# Antibody Fv variants against a Bacteroidota thioredoxin

Target, thioredoxin from Bacteroidota: MALEITDANFEELVLKSDKPVLIDFWAEWCGPCRMVGPVVEELAKEYDGKAVIGKVNVDLNSGISAKYGIRNIPTLLYFKNGEVVDKQVGVVPKSALAAKLDAQM

Starting Fv: VH: QVQLVQSGAEVKKPGASVKVSCKAFGYSVTKSYMHWVRQAPGQGLEWVGWINFEADLTRYAQKFQGRVTMTRDTSISTAYMELSRLRSDDTAVYYCARGGSYGLINVFDYWGQGTMVTVSS VL: DIQMTQSPSSVSASVGDRVTIACQASQSVYNMLNWYQQRPGKAPQLLIYKASTLQSGVPSRFSGSGSGTDFTLTINSLQPEDFATYYCQQEYSERLTFGGGTKLEIK

Folding the sequences together gives this model.
């Protein structure tokens, strides 16, 4: 199950993680986000213990969204050692998301 | 029993503004979305936009950008839509419609009775 | 914006008939398609959401099908109270749009 990432827990769960992190930026009104969300949940189960998979609701967490210049959703950011290392914008197949995540292992 | 009650009919001249209210009953509005949809006489439905009660966020249809403002007052469970610089082709019934629960916020499960706005010179 | 095209614009049918109403999206909306019924002089009411899920209280003679760009609303065994205009609405894009409506007249 993907973690709920907020302005309050972002540093601890994402920036301080010693594992690769994938964050799905989404909102309830975003139809394309509803296509990506289930895929992100599948990845969370498959990568349990190997990567941190989380979601940020941009309507409730403007701090994170502003910090990383999130202008379009869905946007997925890949973090390693506290830094953004890759990015995916829009709806893509699960295999595309997984390939980018595997590249950070 | 969810109910949406709208303000009464309005007659306006071109160039004026109109503000329509929609009061919600029977549920907590605090994490909900309210949509506005209009219908010109004899015509179909046209989405105007939404407001989110929790986050004070709005989204408007492109044709209304710059002329519509949606606001809310959570303490009285009321949403508002204000349309400015009215034209005769803004004559329509304006509906408020509730977005459904999580995952269904763009599904309009309850509608107000509608507010007729007539713009005539 | 995603254009929604409904057909036919009107249809006349008899009580007991099976009626099918079509809705086509200008691009894929997946299953994010809803149907509303509007009786004369009344506000619209939700019939079907997510292409095929009936709203609570909607008679089982109504059904929805389709995905992607092509959707249908079917009324099996048409009843007198089904005289209304029917609208599809996509919920996929950030800006929502409705079809033009299909007016169903009972012979």
């Amino acid at each position: 199950m993907a973690l709920e990432i907020t302005d309050a827990n972002f540093e601890e769960l994402v920036l301080k993680s010693d594992k690769p992190v994938l964050i799905d930026f989404w909102a309830e009104w975003c139809g394309p986000c509803r296509m990506v969300g289930p895929v992100v949940e599948e990845l969370a189960k498959e990568y349990d213990g190997k990567a941190v998979i989380g979601k940020v609701n941009v309507d409730l967490n403007s701090g994170i969204s502003a910090k990383y210049g999130i202008r379009n959703i869905p946007t997925l950011l890949y973090f390693k050692n506290g830094e953004v290392v890759d990015k995916q914008v829009g709806v893509v197949p699960k295999s595309a998301l997984a390939a980018k995540l595997d590249a950070q292992m | 029993q969810v109910q949406l009650v709208q303000s009464g009919a309005e007659v306006k001249k071109p160039g004026a503004s109109v503000k329509v209210s929609c009061k919600a009953f029977g549920y907590s509005v605090t994490k909900s979305y309210m949509h506005w949809v209009r219908q010109a006489p004899g015509q179909g439905l046209e989405w105007v936009g939404w407001i989110n009660f929790e986050a004070d966020l709005t989204r408007y249809a492109q044709k209304f950008q710059g002329r519509v403002t949606m606001t809310r007052d959570t303490s009285i469970s009321t949403a508002y839509m204000e349309l400015s610089r009215l034209r005769s082709d803004d004559t329509a019934v304006y509906y408020c419609a509730r977005g459904g629960s999580y995952g269904l916020i763009n599904v309009f499960d309850y509608w107000g009775q509608g507010t007729m706005v007539t713009v005539s010179s | 914006d995603i254009q929604m095209t409904q057909s036919p614009s009107s249809v006349s049918a008899s009580v007991g008939d099976r009626v099918t109403i079509a809705c086509q999206a200008s691009q894929s909306v997946y299953n994010m398609l809803n149907w509303y019924q509007q009786r004369p002089g009344k506000a619209p009411q939700l019939l079907i959401y997510k292409a095929s899920t009936l709203q609570s209280g909607v008679p089982s003679r109504f059904s929805g099908s389709g995905s992607g760009t092509d959707f249908t609303l079917t009324i099996n065994s048409l009843q007198p109270e089904d005289f209304a205009t029917y609208y599809c609405q996509q919920e996929y894009s950030e800006r929502l749009t409705f079809g033009g409506g299909t007016k169903l007249e009972i012979k």

The site centers on the target's W29-C30-G31-P32 stretch and the helix that continues through R34 and M35, with E28 alongside and a second loop supplying D59 and L60. Binder residues are marked HC (heavy chain) or LC (light chain) and numbered sequentially along each chain, rather than by an antibody scheme. Residues without a chain label belong to the target.

In the starting design, HC Y33, HC W50, HC R59, HC I105 and LC E94 surround target W29, while HC N106 hydrogen-bonds to its backbone. CDR-H2 reaches the second loop. The light chain covers the helix, where LC E91 forms a salt bridge with target R34.

All structures here are modeled, and every verdict on binding is a prediction drawn from those modeled interfaces, with nothing measured. Each step mutates the incumbent, the best design so far, and is compared with it.

## Step 1: HC W50→I

HC W50→I sharply reduces predicted binding. In the incumbent, this CDR-H2 tryptophan lies against target W29, bringing two large aromatic side chains together. With isoleucine, the model finds no reliable placement for the complex. Isoleucine is also hydrophobic, so the likely loss is the broad, flat face of the indole. The starting design remains the incumbent.

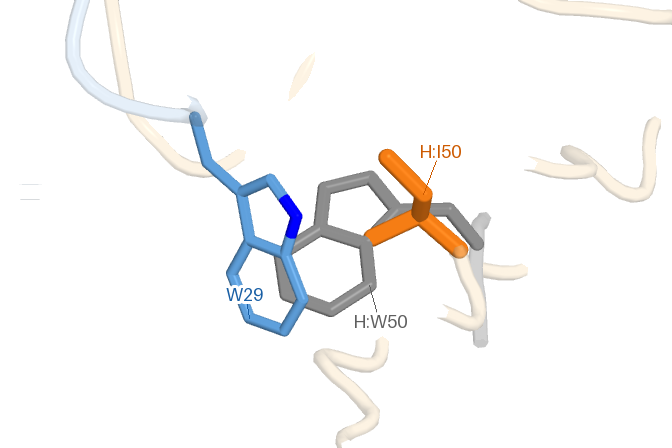
HC W50→I beside target W29, with the old side chain in gray, the new one in orange and the target residue in blue. Dashes in these pictures mark polar contacts in a single prediction; the text goes by what most predictions agree on, which may be fewer bonds.

## Step 2: HC A55→R

With HC A55→R, predicted binding is essentially unchanged. The CDR-H2 alanine only grazes target D59, whereas the longer arginine rests against target L60. Nearby, HC Y33 exchanges its hydrogen bond to target D59 for one to target E28. These gains and losses may offset one another, and the mutation is not carried forward.

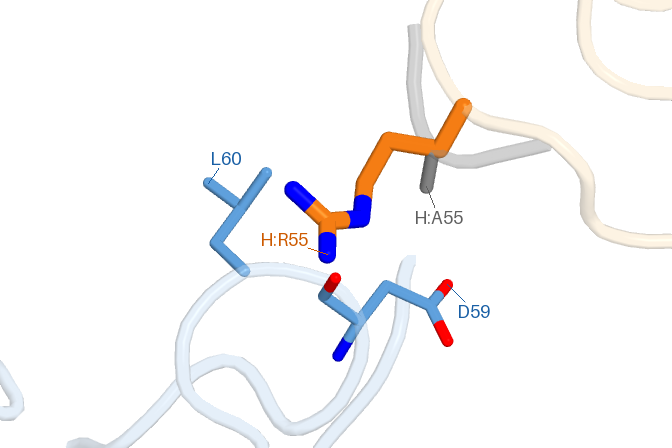
HC A55→R with target D59 and L60.

## Step 3: LC E91→D

Predicted binding improves with LC E91→D. At this CDR-L3 position, both acids form a salt bridge and a backbone hydrogen bond with target R34. Aspartate keeps the negative charge that complements the arginine's guanidinium group, on a side chain one methylene shorter. The contacts are the same, so they do not explain the gain. The LC D91 variant becomes the incumbent.

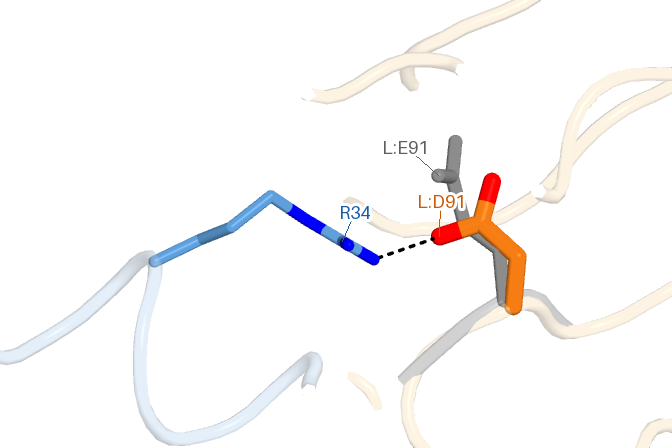
LC E91→D next to target R34.

## Step 4: HC K31→Y

HC K31→Y leaves predicted binding greatly reduced. The lysine, in CDR-H1, has no persistent contact with the target, yet the tyrosine variant cannot be positioned with confidence. No lost side-chain contact accounts for this. An indirect effect is possible, perhaps on the shape of the loop that carries HC Y33. The lysine stays.

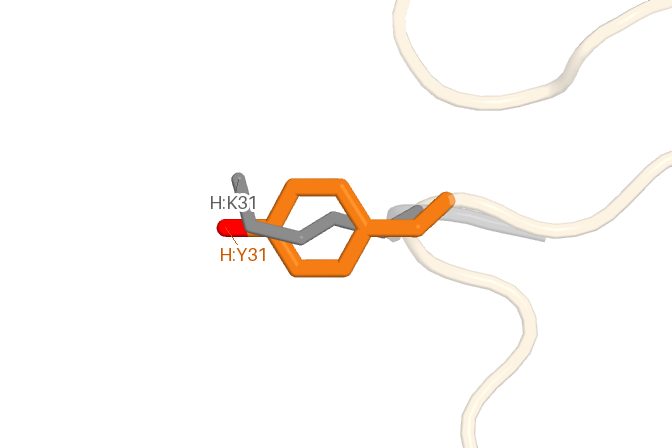
HC K31→Y, with no target residue near enough to be drawn.

## Step 5: HC E54→R

The charge reversal HC E54→R improves predicted binding. Both side chains lean from CDR-H2 onto target L60, a nonpolar residue that offers neither of them a charge partner. The new contact appears elsewhere, as HC Y33 gains a hydrogen bond to target E28. This suggests that arginine helps indirectly in this design, by favoring an arrangement in which the tyrosine reaches that acid. HC R54 joins LC D91 in the incumbent.

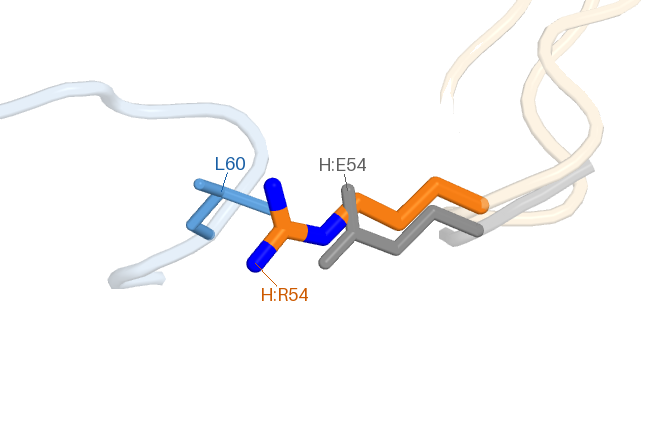
HC E54→R alongside target L60.

## Step 6: LC M32→Y

Predicted binding is much reduced by LC M32→Y. The CDR-L1 methionine fits against G31, R34 and M35 on the target helix, and its replacement yields no dependable model of the complex. A flexible, unbranched side chain can follow the contour of a helix, whereas a rigid phenol ring is probably too wide for this space. The incumbent keeps LC M32.

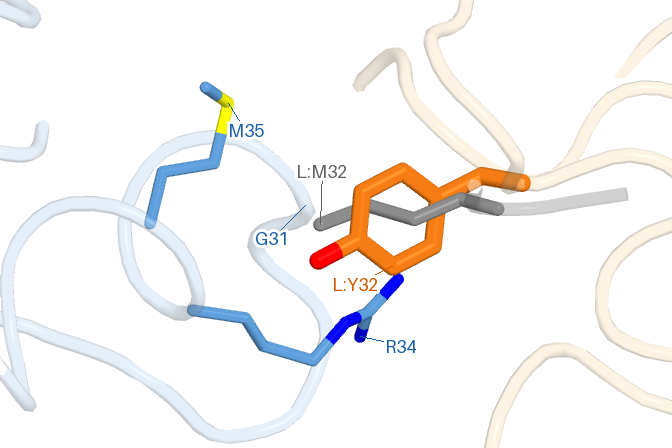
LC M32→Y with target G31, R34 and M35.

## Step 7: LC D91→S

LC D91→S brings a large reduction in predicted binding. The aspartate holds target R34 through a salt bridge and a backbone hydrogen bond, while the serine variant has no well-defined binding geometry. Serine is polar but neutral, and cannot replace the ion pair. Since both acids support a modeled complex, negative charge appears to be what this position needs. Aspartate is retained.

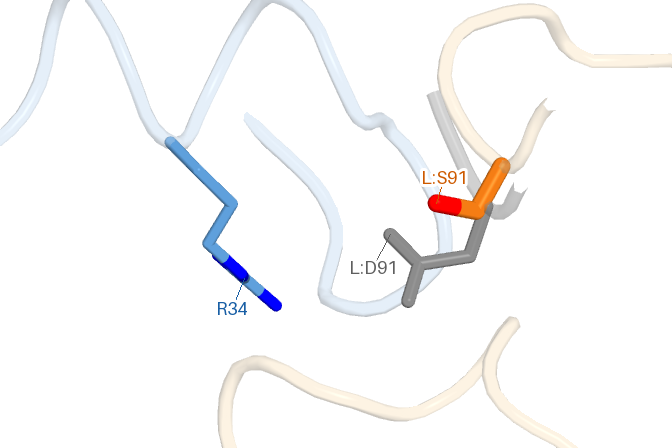
LC D91→S near target R34.

## Step 8: HC R59→N

With HC R59→N, predicted binding is reduced. The CDR-H2 arginine lies against target W29, but the shorter asparagine makes no lasting contact with the target. Arginine's long aliphatic stem and flat cationic tip both suit an indole ring, and losing that coverage is the probable cost. The incumbent stands.

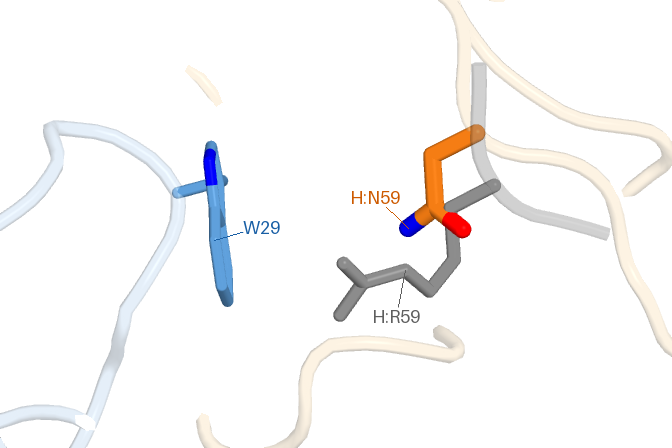
HC R59→N beside target W29.

## Step 9: HC R54→K

HC R54→K reduces predicted binding. Lysine preserves both the positive charge and the contact with target L60, but the hydrogen bond from HC Y33 to target E28 disappears. That bond arrived with arginine in step 5, which supports the idea that position 54 acts through its neighbors. Positive charge alone does not reproduce the effect, and HC R54 stays.

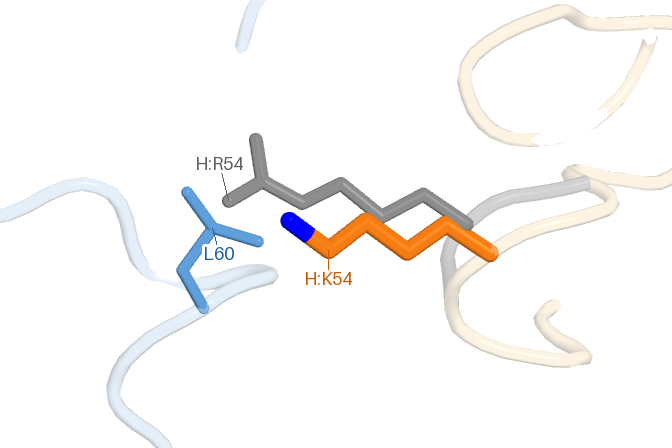
HC R54→K with target L60.

## Step 10: HC L57→H

Predicted binding is reduced after HC L57→H. Leucine and histidine both sit against target D59 from CDR-H2, so the contacts give no clear reason. Histidine could in principle hydrogen-bond to an aspartate, but no such bond appears. It may simply bring a more polar, less suitable shape to the same spot. Leucine remains in the incumbent.

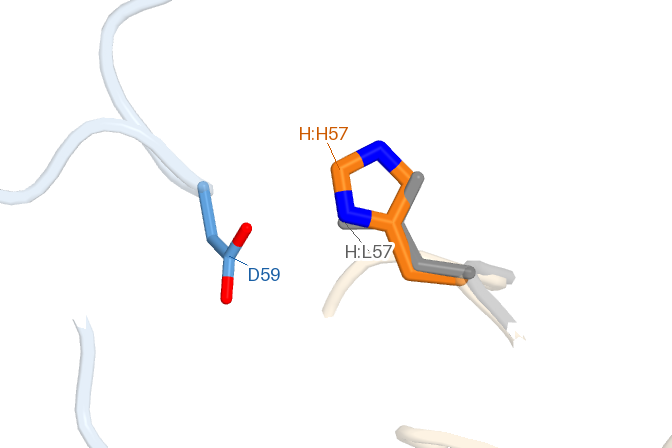
HC L57→H next to target D59.

## Step 11: HC Y33→M

HC Y33→M strongly reduces predicted binding. In the incumbent, this CDR-H1 tyrosine presses against target E28 and hydrogen-bonds to it. Methionine contacts target W29 instead, and has no hydroxyl to donate a bond to the acid. The result suggests that nonpolar contact here is a poor substitute for a rigid ring with a polar tip, although this mutation cannot separate the ring's contribution from the hydroxyl's. The tyrosine is kept.

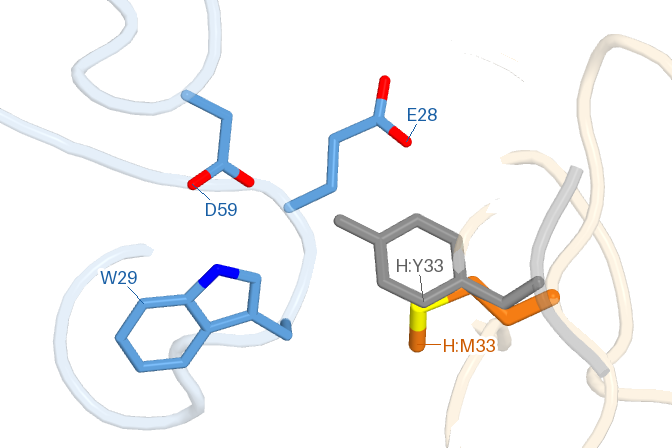
HC Y33→M among target E28, W29 and D59.

## Step 12: HC I105→V

With HC I105→V, predicted binding improves. This CDR-H3 residue touches target E28 and W29 both before and after the mutation. Valine keeps the hydrophobic, beta-branched character of isoleucine with one carbon fewer. It may fit more easily into the crowded space around the target tryptophan, though the unchanged contacts cannot confirm that. HC V105 is carried forward with HC R54 and LC D91.

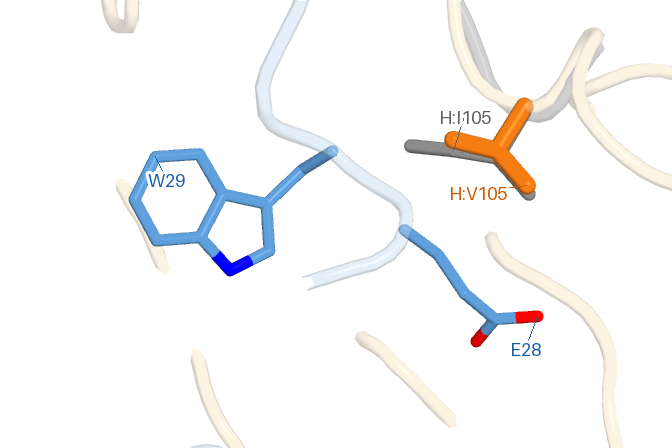
HC I105→V with target E28 and W29.

## Step 13: HC V105→Y

A large reduction in predicted binding follows HC V105→Y. Valine nestles against target E28 and W29, while the tyrosine variant gives no trustworthy bound arrangement. Of the residues tried here, valine ranks above isoleucine and tyrosine fares far worse than valine. That pattern is consistent with a tight space suited to a small aliphatic group. The incumbent retains valine.

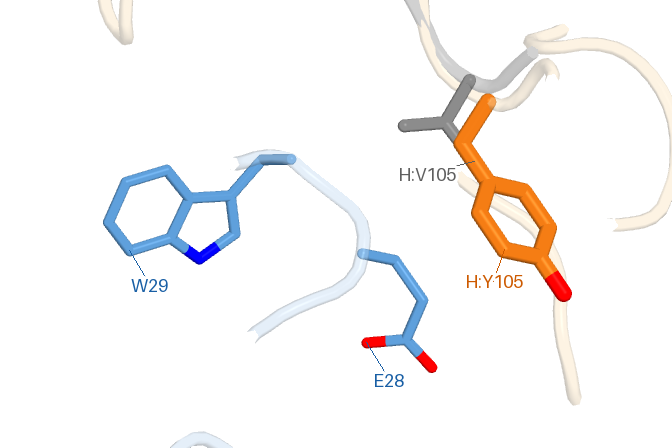
HC V105→Y beside target E28 and W29.

## Step 14: HC G103→P

HC G103→P improves predicted binding. Glycine and proline each only brush target R34, but the neighboring HC Y102 now settles against target W26, E28 and R34. Glycine allows many backbone conformations and proline very few, so the mutation plausibly holds CDR-H3 in a shape that presents the tyrosine to the target. A residue can thus matter while making little contact of its own. HC P103 enters the incumbent.

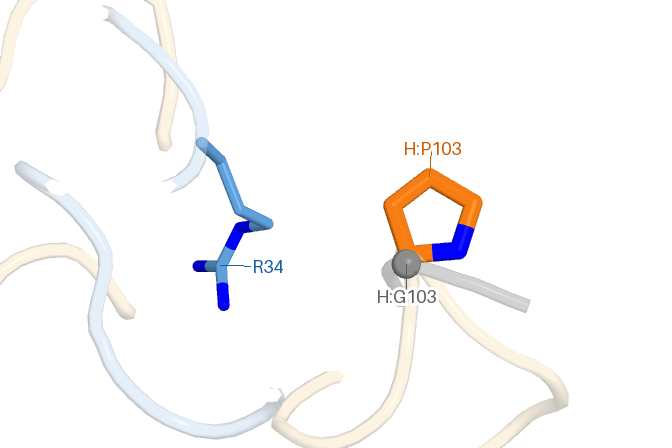
HC G103→P near target R34.

## Step 15: HC R54→E

Predicted binding is about the same after HC R54→E, which restores the starting residue. Glutamate keeps the contact with target L60, and the bond between HC Y33 and target E28 is not lost. The advantage of arginine in step 5 therefore seems to depend on the surrounding sequence. With CDR-H3 altered, the tyrosine may no longer need help from position 54. As there is no gain, the incumbent keeps HC R54.

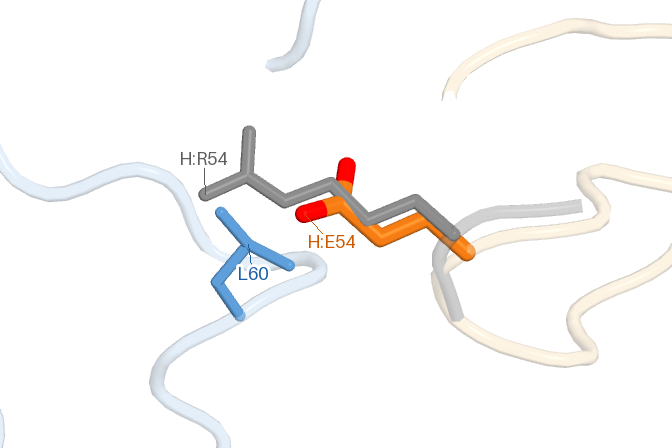
HC R54→E alongside target L60.

## Step 16: LC D91→E

The reversion LC D91→E leaves predicted binding effectively unchanged. Glutamate maintains the salt bridge with target R34, although the backbone hydrogen bond is lost and HC V105 no longer touches target E28. Taken with steps 3 and 7, this suggests that the charge is the lasting requirement, while the preference for the shorter acid depends on context. LC D91 stays.

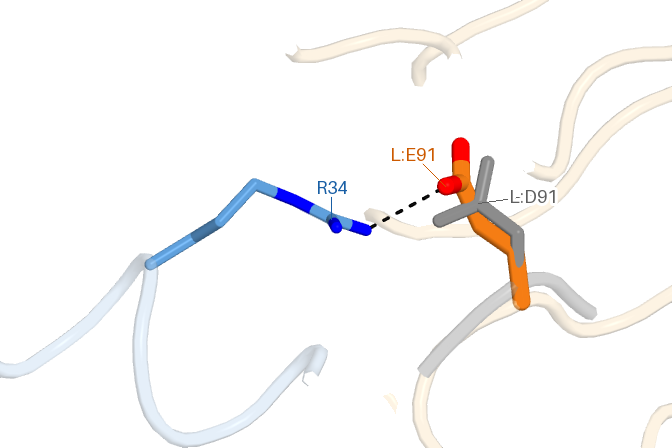
LC D91→E with target R34.

## Step 17: HC N106→Y

Predicted binding is severely reduced with HC N106→Y. The CDR-H3 asparagine hydrogen-bonds to the backbone of target W29, and tyrosine replaces that bond with packing against the same residue. Meanwhile, HC Y33 loses contact with target W29, and HC V105 comes away from both target E28 and W29. The larger ring appears to make room for itself at its neighbors' expense. Asparagine is retained.

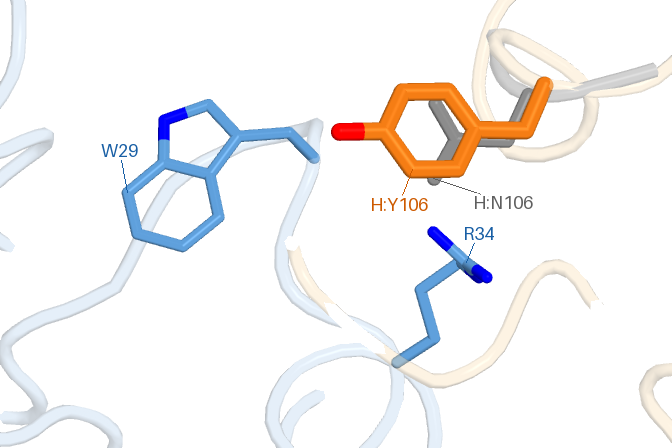
HC N106→Y with target W29 and R34.

## Step 18: HC Y102→T

HC Y102→T reduces predicted binding. The CDR-H3 tyrosine spans target W26, E28 and R34, whereas threonine makes a hydrogen bond to target E28. Next to it, HC P103 gains packing and a backbone hydrogen bond with target R34. These new interactions apparently do not make up for the broad surface of the aromatic ring. The incumbent keeps HC Y102.

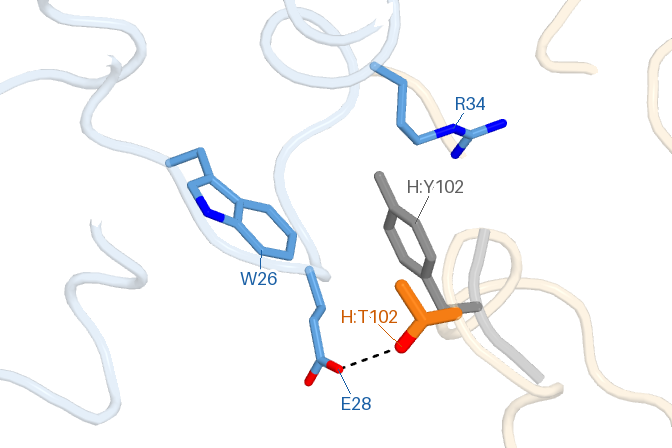
HC Y102→T among target W26, E28 and R34.

## The final design

The best design overall is the incumbent from step 14, carrying HC E54→R / HC G103→P / HC I105→V / LC E91→D. Its predicted binding is greatly improved over the start, and its interface is modeled with confidence.

Final Fv: VH: QVQLVQSGAEVKKPGASVKVSCKAFGYSVTKSYMHWVRQAPGQGLEWVGWINFRADLTRYAQKFQGRVTMTRDTSISTAYMELSRLRSDDTAVYYCARGGSYPLVNVFDYWGQGTMVTVSS VL: DIQMTQSPSSVSASVGDRVTIACQASQSVYNMLNWYQQRPGKAPQLLIYKASTLQSGVPSRFSGSGSGTDFTLTINSLQPEDFATYYCQQDYSERLTFGGGTKLEIK

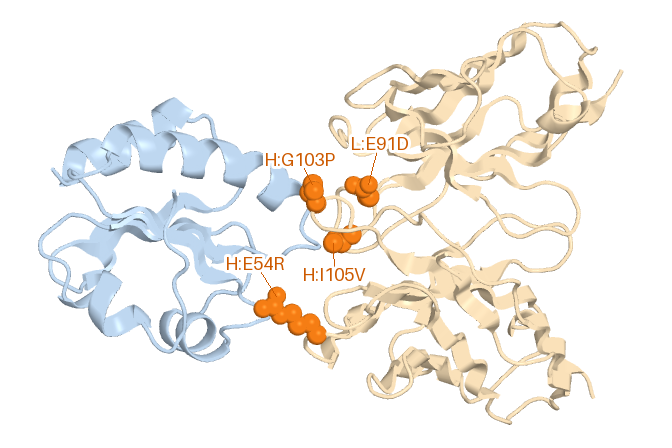
The whole final complex, with the target in pale blue, the binder in pale orange and the side chains that differ from the start as orange spheres.

## What this target wants from a binder

The predictions favor a close enclosure of target W29, with a broad aromatic at HC 50, a long arginine at HC 59, a compact valine at HC 105 and an asparagine at HC 106 to bond to the target backbone. Beside it, target E28 is best served by a tyrosine at HC 33, which supplies both packing and a hydrogen bond. A tyrosine at HC 102 extends the interface across target W26, E28 and R34, apparently positioned by proline at HC 103.

On the helix, the models favor a flexible methionine at LC 32 and an acid at LC 91 to pair with target R34. Along the second loop, they prefer leucine to histidine at HC 57 and arginine to lysine at HC 54. In the final background, glutamate does about as well as the retained residue at either HC 54 or LC 91.

The predictions argue against tyrosine's bulk at LC 32, HC 105 and HC 106, against removing the charge at LC 91, and against giving up the aromatic rings at HC 33, HC 50 and HC 102 or the reach of HC R59. They also disfavor tyrosine at HC 31, for reasons the contacts do not reveal.